# Reading the interface between a minibinder and ADP-ribosylation factor

The surface of ADP-ribosylation factor that this binder covered ran from a few beta strands, across neighboring loops, and onto a helical stretch. It mixed aromatic and aliphatic side chains with charged ones. Nobody measured binding: every structure and outcome here came from a prediction model.

The target sequence: MGLTISSLFSRLFGKKQMRILMVGLDAAGKTTILYKLKLGEIVTTIPTIGFNVETVEYKNICFTVWDVGGQDKIRPLWRHYFQNTQGLIFVVDSNDRERTQEAAEELQKMLQEDELRDAVLLVFANKQDLPNAMAISEMTDKLGLQALRNRTWYVQATCATQGTGLYEGLDWLSDQLSKR

The starting binder, 71 residues in four helices: SRAEELAELADLKGEQGDPDGFALAILKTGQVIGDRKDLYRRVAEILRKFEEKFQSEFVRDAIEFFEENAQ

Backbone model:
Amino acid sequence: MGLTISSLFSRLFGKKQMRILMVGLDAAGKTTILYKLKLGEIVTTIPTIGFNVETVEYKNICFTVWDVGGQDKIRPLWRHYFQNTQGLIFVVDSNDRERTQEAAEELQKMLQEDELRDAVLLVFANKQDLPNAMAISEMTDKLGLQALRNRTWYVQATCATQGTGLYEGLDWLSDQLSKR
Amino acid sequence: SRAEELAELADLKGEQGDPDGFALAILKTGQVIGDRKDLYRRVAEILRKFEEKFQSEFVRDAIEFFEENAQ
């Protein structure tokens, strides 16, 4: 199965401009996931794709990495970019218990953004291949996902370096976005 | 540095007429720019270079932000 925009998101082509933001703390695995999506697109797609280290785009779909927890004073400007954001992928390191509360706090800040109120939430519980990684149920609880109201969400276990779980999660996201 | 590379990417995206890529590069620069006042000034210059071309609320707000932090 290919991890390309064409293979996962073709049912969304022809619709409005759609942005899918991949957010999370540094070192959670965001860049690895983006790279795997870029690599598949490079091999299988047409030269009309905008490509740089932080984004993969094709037709009306744009995937981009957004580091949360950076310099907060520029945060008010983020709202201009979040317009037309339909999907939010939050990547969390399942094995880094030390930073789980920080990750949960950043997720809640993102979910409070007005421009993201309608975005579908996919959580990649990454690094699930590690022996001491948190169970999905523990991660779900620590991120406060059960308390969310009026938000479609899903948690997918992943190992970004091996690609495990990425197709399944992204296919779920594409399906949810196609119903809108 | 990463901030310098992102600022130059913003300039490139502006030259290409890519307002979304421009905005993304500017925002990412601001996330990693730290307290480098010379880079705040450079990014403000890049923003003003494309202000007329894009004529957006983002560009106006970003100019204010980067100029204030450039002193």
């Amino acid at each position: 199965m290919g991890l390309t925009i064409s293979s996962l998101f073709s049912r969304l082509f022809g619709k409005k401009q759609m942005r899918i933001l991949m957010v999370g703390l540094d070192a959670a695995g965001k860049t690895t996931i983006l790279y795997k999506l870029k690599l598949g697109e490079i091999v299988t797609t047409i030269p009309t794709i905008g490509f740089n280290v932080e984004t993969v785009e094709y037709k009306n779909i744009c995937f981009t990495v957004w580091d949360v927890g950076g310099q907060d004073k520029i945060r008010p400007l983020w709202r201009h970019y979040f317009q037309n954001t339909q999907g939010l992928i939050f990547v969390v390191d399942s094995n880094d218990r030390e930073r789980t509360q920080e990750a949960a706090e950043e997720l809640q800040k993102m979910l409070q953004e007005d421009e993201l109120r309608d975005a579908v939430l996919l959580v990649f519980a990454n690094k699930q291949d590690l022996p001491n990684a948190m169970a999905i149920s523990e991660m779900t609880d620590k991120l406060g996902l059960q308390a969310l109201r009026n938000r479609t969400w899903y948690v997918q276990a992943t190992c970004a370096t091996q690609g495990t779980g990425l197709y399944e999660g992204l296919d779920w996201l594409s399906d949810q976005l196609s119903k809108r | 540095s990463r901030a310098e590379e992102l600022a130059e990417l913003a300039d490139l995206k502006g030259e290409q007429g890519d307002p979304d890529g421009f905005a993304l590069a500017i925002l990412k620069t601001g996330q990693v720019i730290g307290d480098r006042k010379d880079l705040y000034r450079r990014v403000a210059e890049i923003l003003r270079k494309f202000e007329e071309k894009f004529q957006s609320e983002f560009v106006r707000d970003a100019i204010e932000f980067f100029e204030e932090n450039a002193q």

Binder helix 2 laid Leu24 and Leu27 against the target's Trp66 and Tyr81, while helix 4 ran along target residues Lys73, Ile74, Leu77, Arg79 and His80. Each candidate made one change to the baseline, the best design up to that point.

## 1. Ala62→Ile

Ala62→Ile was computed to be strongly unfavorable and was dropped. The alanine, in binder helix 4, had only grazed the target's Leu77. With isoleucine, the model could no longer place the binder with confidence. A light contact need not mean spare room, and the bulkier, branched side chain probably did not fit.

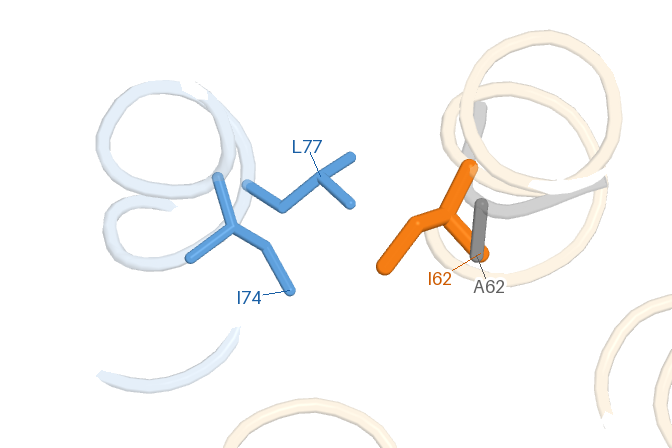
Ala62→Ile near target Ile74 and Leu77, with the variant laid onto the baseline's pose, the old side chain in gray, the new one in orange and target residues in blue. In every panel, a dashed line is a polar contact in that particular model; some don't hold up in repeat predictions, and the text doesn't count them.

## 2. Glu57→Tyr

By the score, Glu57→Tyr was inferior, so the glutamate stayed. From helix 4 it had rested against the target's His80, whereas tyrosine found no lasting partner. The salt bridge from binder Asp61 to target Arg79 also disappeared. An acidic side chain may simply have suited the neighborhood of a histidine and an arginine better than a large neutral ring.

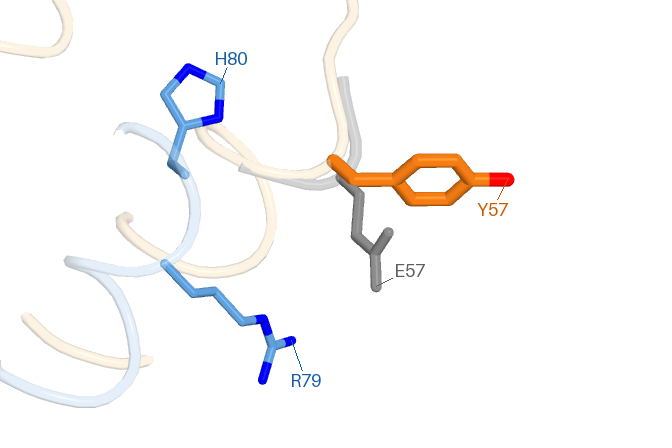
Glu57→Tyr beside the target's Arg79 and His80.

## 3. Ile26→Val

Ile26→Val scored about level with the baseline and was not adopted. The isoleucine, in helix 2, had brushed the target's Ile74, and the shorter valine made no consistent contact. That marginal touch apparently contributed little.

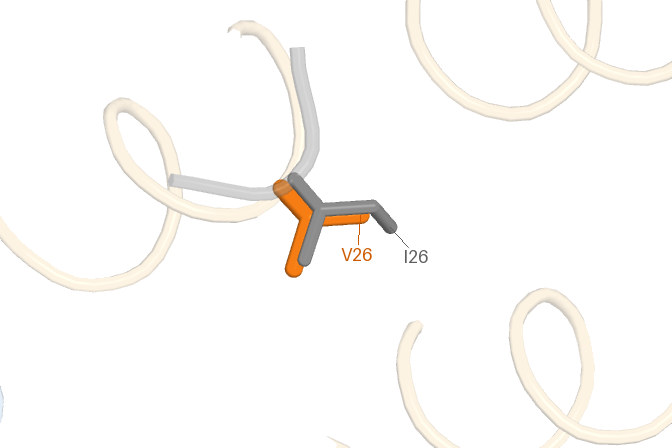
Ile26→Val, with no target residue close enough to be drawn.

## 4. Phe58→Tyr

The candidate carrying Phe58→Tyr was far inferior by the score and was set aside. Phenylalanine in helix 4 had packed against the target's His80, but the tyrosine version yielded no reliable complex. The two differ by a single hydroxyl, which may have lacked either space or a hydrogen-bonding partner.

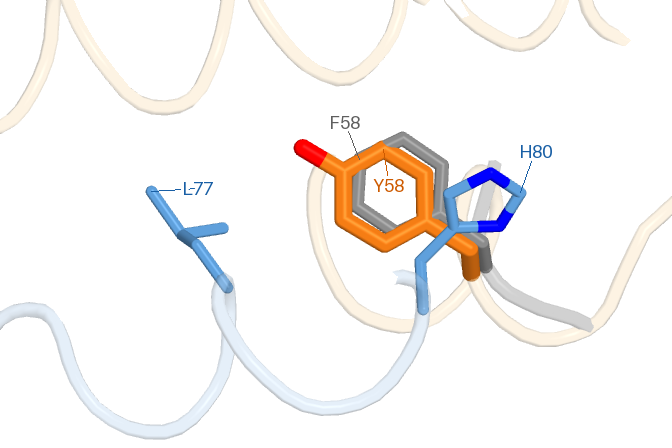
Phe58→Tyr with target Leu77 and His80.

## 5. Gln31→His

Gln31→His was computed to be unfavorable, and the baseline stood. The glutamine in helix 2 had hydrogen-bonded to the backbone of target Asp67 and leaned on Trp78. Histidine instead lay against target Phe51 and Asp72, forming a hydrogen bond with the latter. The binder shifted, and its Lys28 lost a salt bridge to target Glu54. The new contacts seem to have come at the expense of the wider fit.

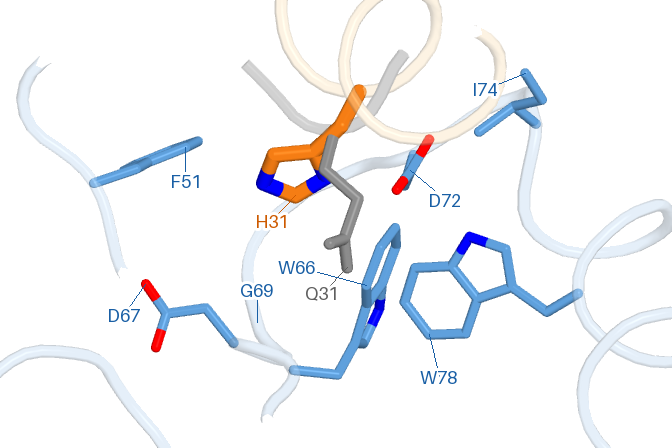
Gln31→His among target residues including Phe51, Asp67, Asp72 and Trp78.

## 6. Ala23→Met

Ala23→Met was computed to be favorable and became part of the baseline. Alanine in helix 2 had scarcely reached the target's Tyr81, while methionine packed against both Tyr81 and His80. Its long, flexible, nonpolar side chain can mold itself to aromatic rings, which plausibly explained the gain, even though binder Leu27 gave up its own contact with Tyr81.

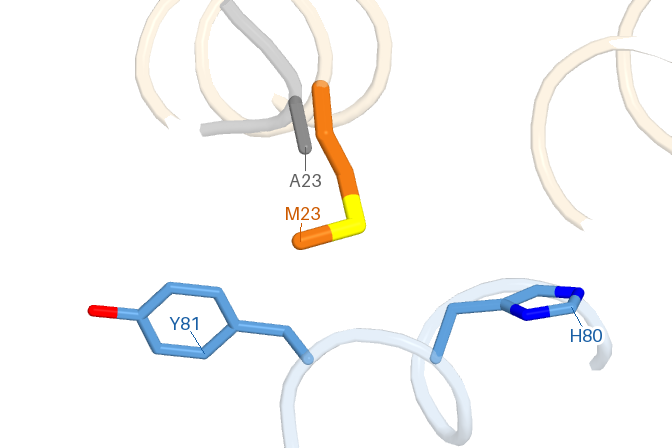
Ala23→Met next to the target's His80 and Tyr81.

## 7. Asp20→Pro

Asp20→Pro made no real difference to the score and was not kept. This helix 2 aspartate had formed a salt bridge with target Arg19 in the starting design, but in the current baseline it only skimmed that residue, as did proline. Proline is often tolerated near the beginning of a helix, and there was evidently little contact to lose.

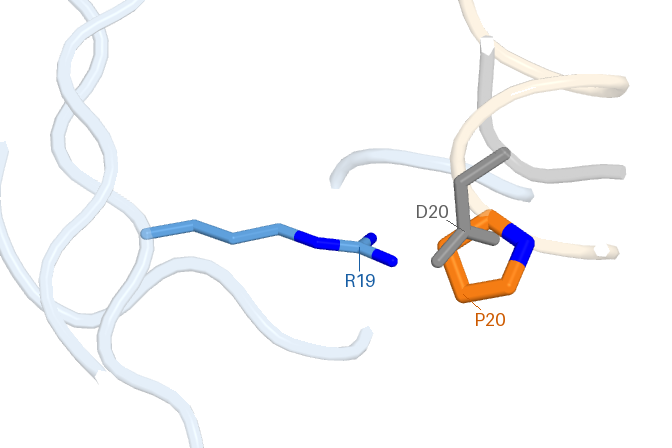
Asp20→Pro opposite target Arg19.

## 8. Asp20→Met

Asp20→Met was computed to be highly unfavorable and was discarded. In place of the aspartate's faint contact with target Arg19 came a prediction with no dependable binding position at all. Lost charge alone could not explain this, since proline was also uncharged. The length of methionine was a likelier cause, though the contacts could not confirm it.

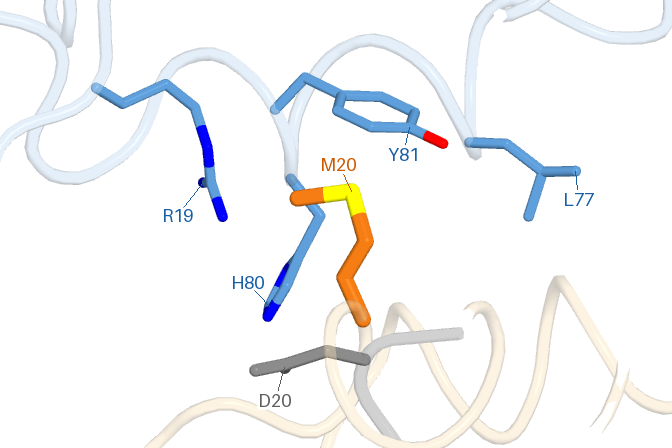
Asp20→Met with target Arg19, Leu77, His80 and Tyr81.

## 9. Gly30→Arg

With Gly30→Arg, the design was markedly inferior by the score, so glycine remained. It sat in helix 2, just within reach of the target's Ile74. Arginine left the model unsure where the binder belonged. A long, charged side chain probably had no room where the backbone passed so near a hydrophobic target residue.

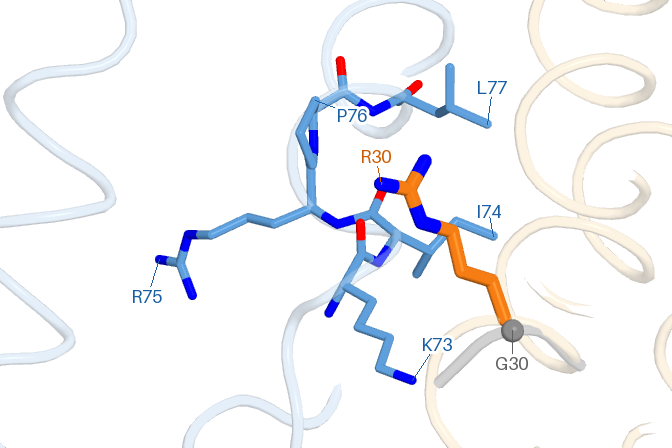
Gly30→Arg laid onto the baseline's pose, with target residues Lys73 through Leu77.

## 10. Phe65→Ile

Phe65→Ile was superior by the score and joined Met23 in the baseline. The phenylalanine in helix 4 had covered target Lys73, Ile74 and Leu77. Isoleucine kept the last two and exchanged Lys73 for Pro76, giving it an entirely aliphatic set of partners.

Helix 2 adjusted as well. Binder Leu24 gained target Phe51, Leu27 regained Tyr81 but left Ile74, and Lys28 added a hydrogen bond to Thr64. Binder Gln31 lost its contacts with target Asp67 and Trp78. The smaller side chain may have let the whole binder settle more comfortably.

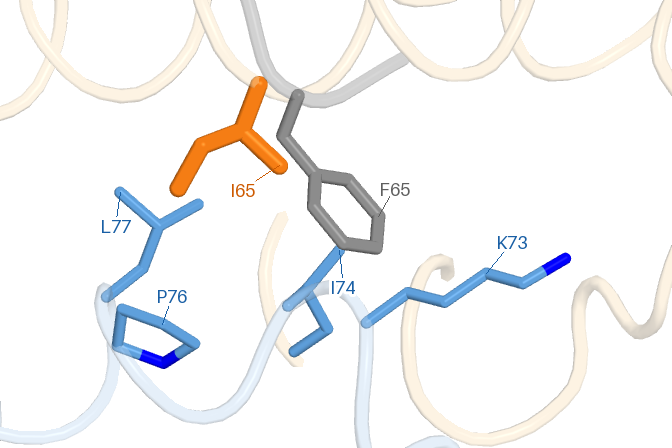
Phe65→Ile against target Lys73, Ile74, Pro76 and Leu77.

## 11. Gly34→Gln

Gly34→Gln was computed to be roughly neutral and was not carried forward. The glycine, in a binder loop, had lain at the fringe of target Gln71 and Lys73, and glutamine held on to neither. Binder Leu9 and Leu24 both lost their packing on target Phe51 without an evident cost.

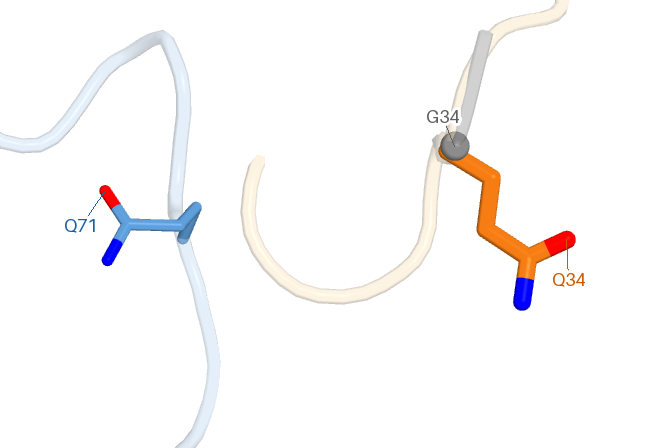
Gly34→Gln near the target's Gln71.

## 12. Tyr40→Ile

The computed effect of Tyr40→Ile was unfavorable, leaving the baseline as it was. This helix 3 tyrosine, initially hydrogen-bonded to target Gln71, now only brushed Lys73 and Ile74. Isoleucine made no persistent contact. Binder Gln31 recovered its bond to the backbone of target Asp67, but Lys28 lost its bond to target Thr64, and Asn69 came away from target Lys73. Given how little it touched, the tyrosine may have acted indirectly by bracing the binder's helices.

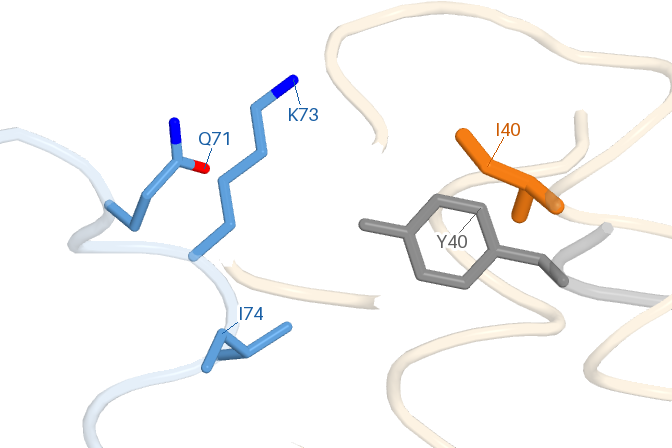
Tyr40→Ile with target Gln71, Lys73 and Ile74.

## 13. Leu27→Ile

Leu27→Ile left the score essentially unchanged, and leucine was retained. From helix 2, both isomers packed on target Trp66 and Leu77. Isoleucine traded Tyr81 for Trp78, which binder Gln31 also touched again. This hydrophobic patch appeared to accept either shape of a medium-sized aliphatic side chain.

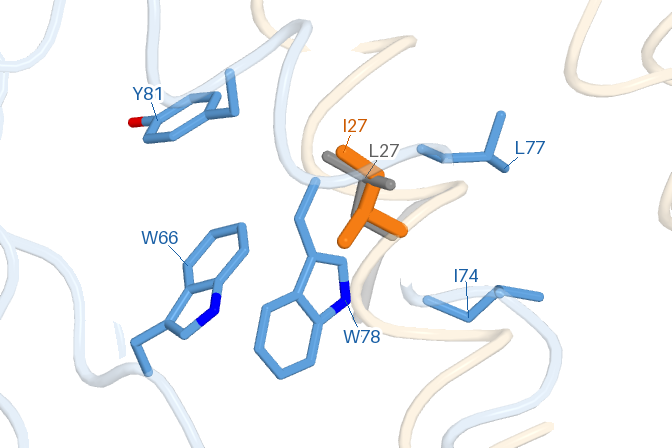
Leu27→Ile amid target Trp66, Ile74, Leu77, Trp78 and Tyr81.

## 14. Asp20→Tyr

Asp20→Tyr proved inferior by the score and was not adopted. In this baseline the aspartate again formed its salt bridge with target Arg19. Tyrosine replaced that with packing on Arg19 and Tyr81, plus a hydrogen bond to Tyr81, yet the added contact did not pay. Together with the proline and methionine results, this suggested that the position preferred a compact residue, although the contacts did not explain why methionine fared so much worse.

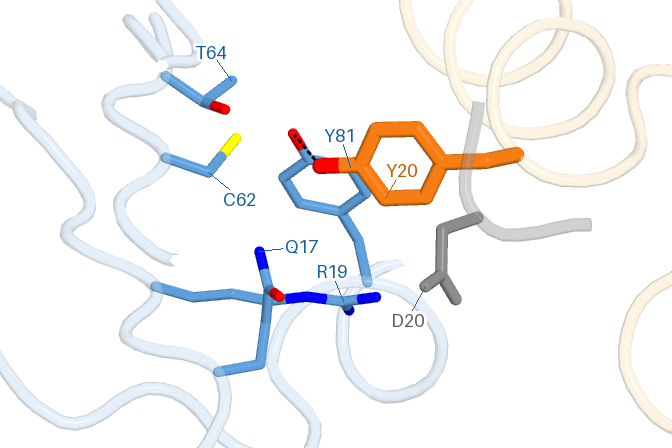
Asp20→Tyr with target residues including Arg19 and Tyr81.

## 15. Lys28→Asn

Lys28→Asn was computed to be neither favorable nor unfavorable, so lysine stayed. From helix 2 it had formed a salt bridge with target Glu54 and hydrogen bonds to Thr64 and the Val65 backbone. The shorter asparagine bonded to target Trp66 instead. Binder Gln31 picked up packing on Trp66 and hydrogen bonds to target Asp72 and the Asp67 backbone, while Leu9 and Leu24 lost target Phe51. One polar network seems to have substituted for another.

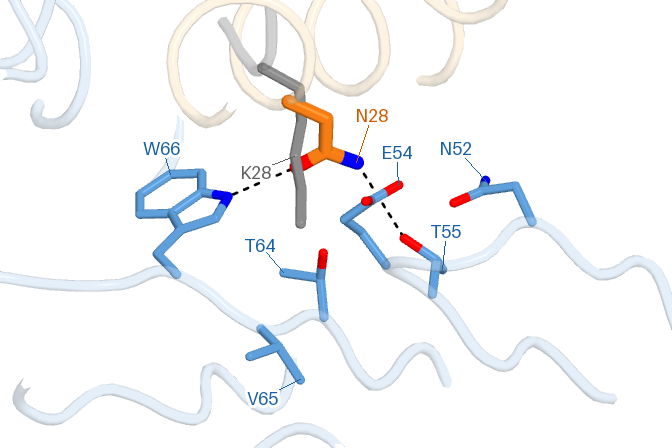
Lys28→Asn with target residues including Glu54, Thr64, Val65 and Trp66.

## What this target asked of a binder

The best design carried Ala23→Met/Phe65→Ile. It was far superior to the start by the score, and its interface was predicted with confidence.

Its sequence: SRAEELAELADLKGEQGDPDGFMLAILKTGQVIGDRKDLYRRVAEILRKFEEKFQSEFVRDAIEIFEENAQ

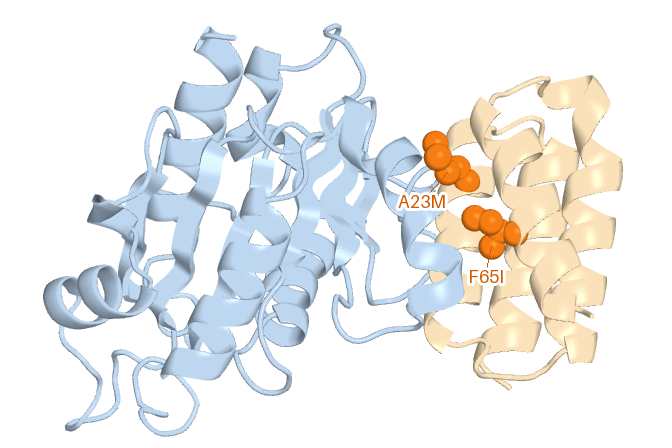
The final complex, with the target in pale blue, the binder in pale orange and the side chains changed by Ala23→Met/Phe65→Ile as orange spheres.

The predictions favored a closely fitted hydrophobic center. On binder helix 2, that meant a long, flexible side chain at 23 to reach target His80 and Tyr81, and a medium aliphatic one at 27 against Trp66 and Leu77. On helix 4, it meant isoleucine rather than phenylalanine at 65, facing target Ile74, Pro76 and Leu77, and phenylalanine rather than tyrosine at 58. Binder Leu24 and Phe66 completed this packing but were never varied.

Around that center, the model favored keeping binder Glu57 by target His80, along with Gln31 and Tyr40. Binder Asp61 paired with target Arg79, though it was not tested directly. Position 28 accepted lysine or asparagine, and the changes tried at 26 and 34 mattered little.

The main thing to avoid, according to the predictions, was added bulk at binder positions 20, 30 and 62, where aspartate, glycine and alanine outperformed the larger residues tried. A light contact marked useful space at position 23 but apparently a tight fit at 30 and 62, and new contacts alone did not ensure better predicted binding.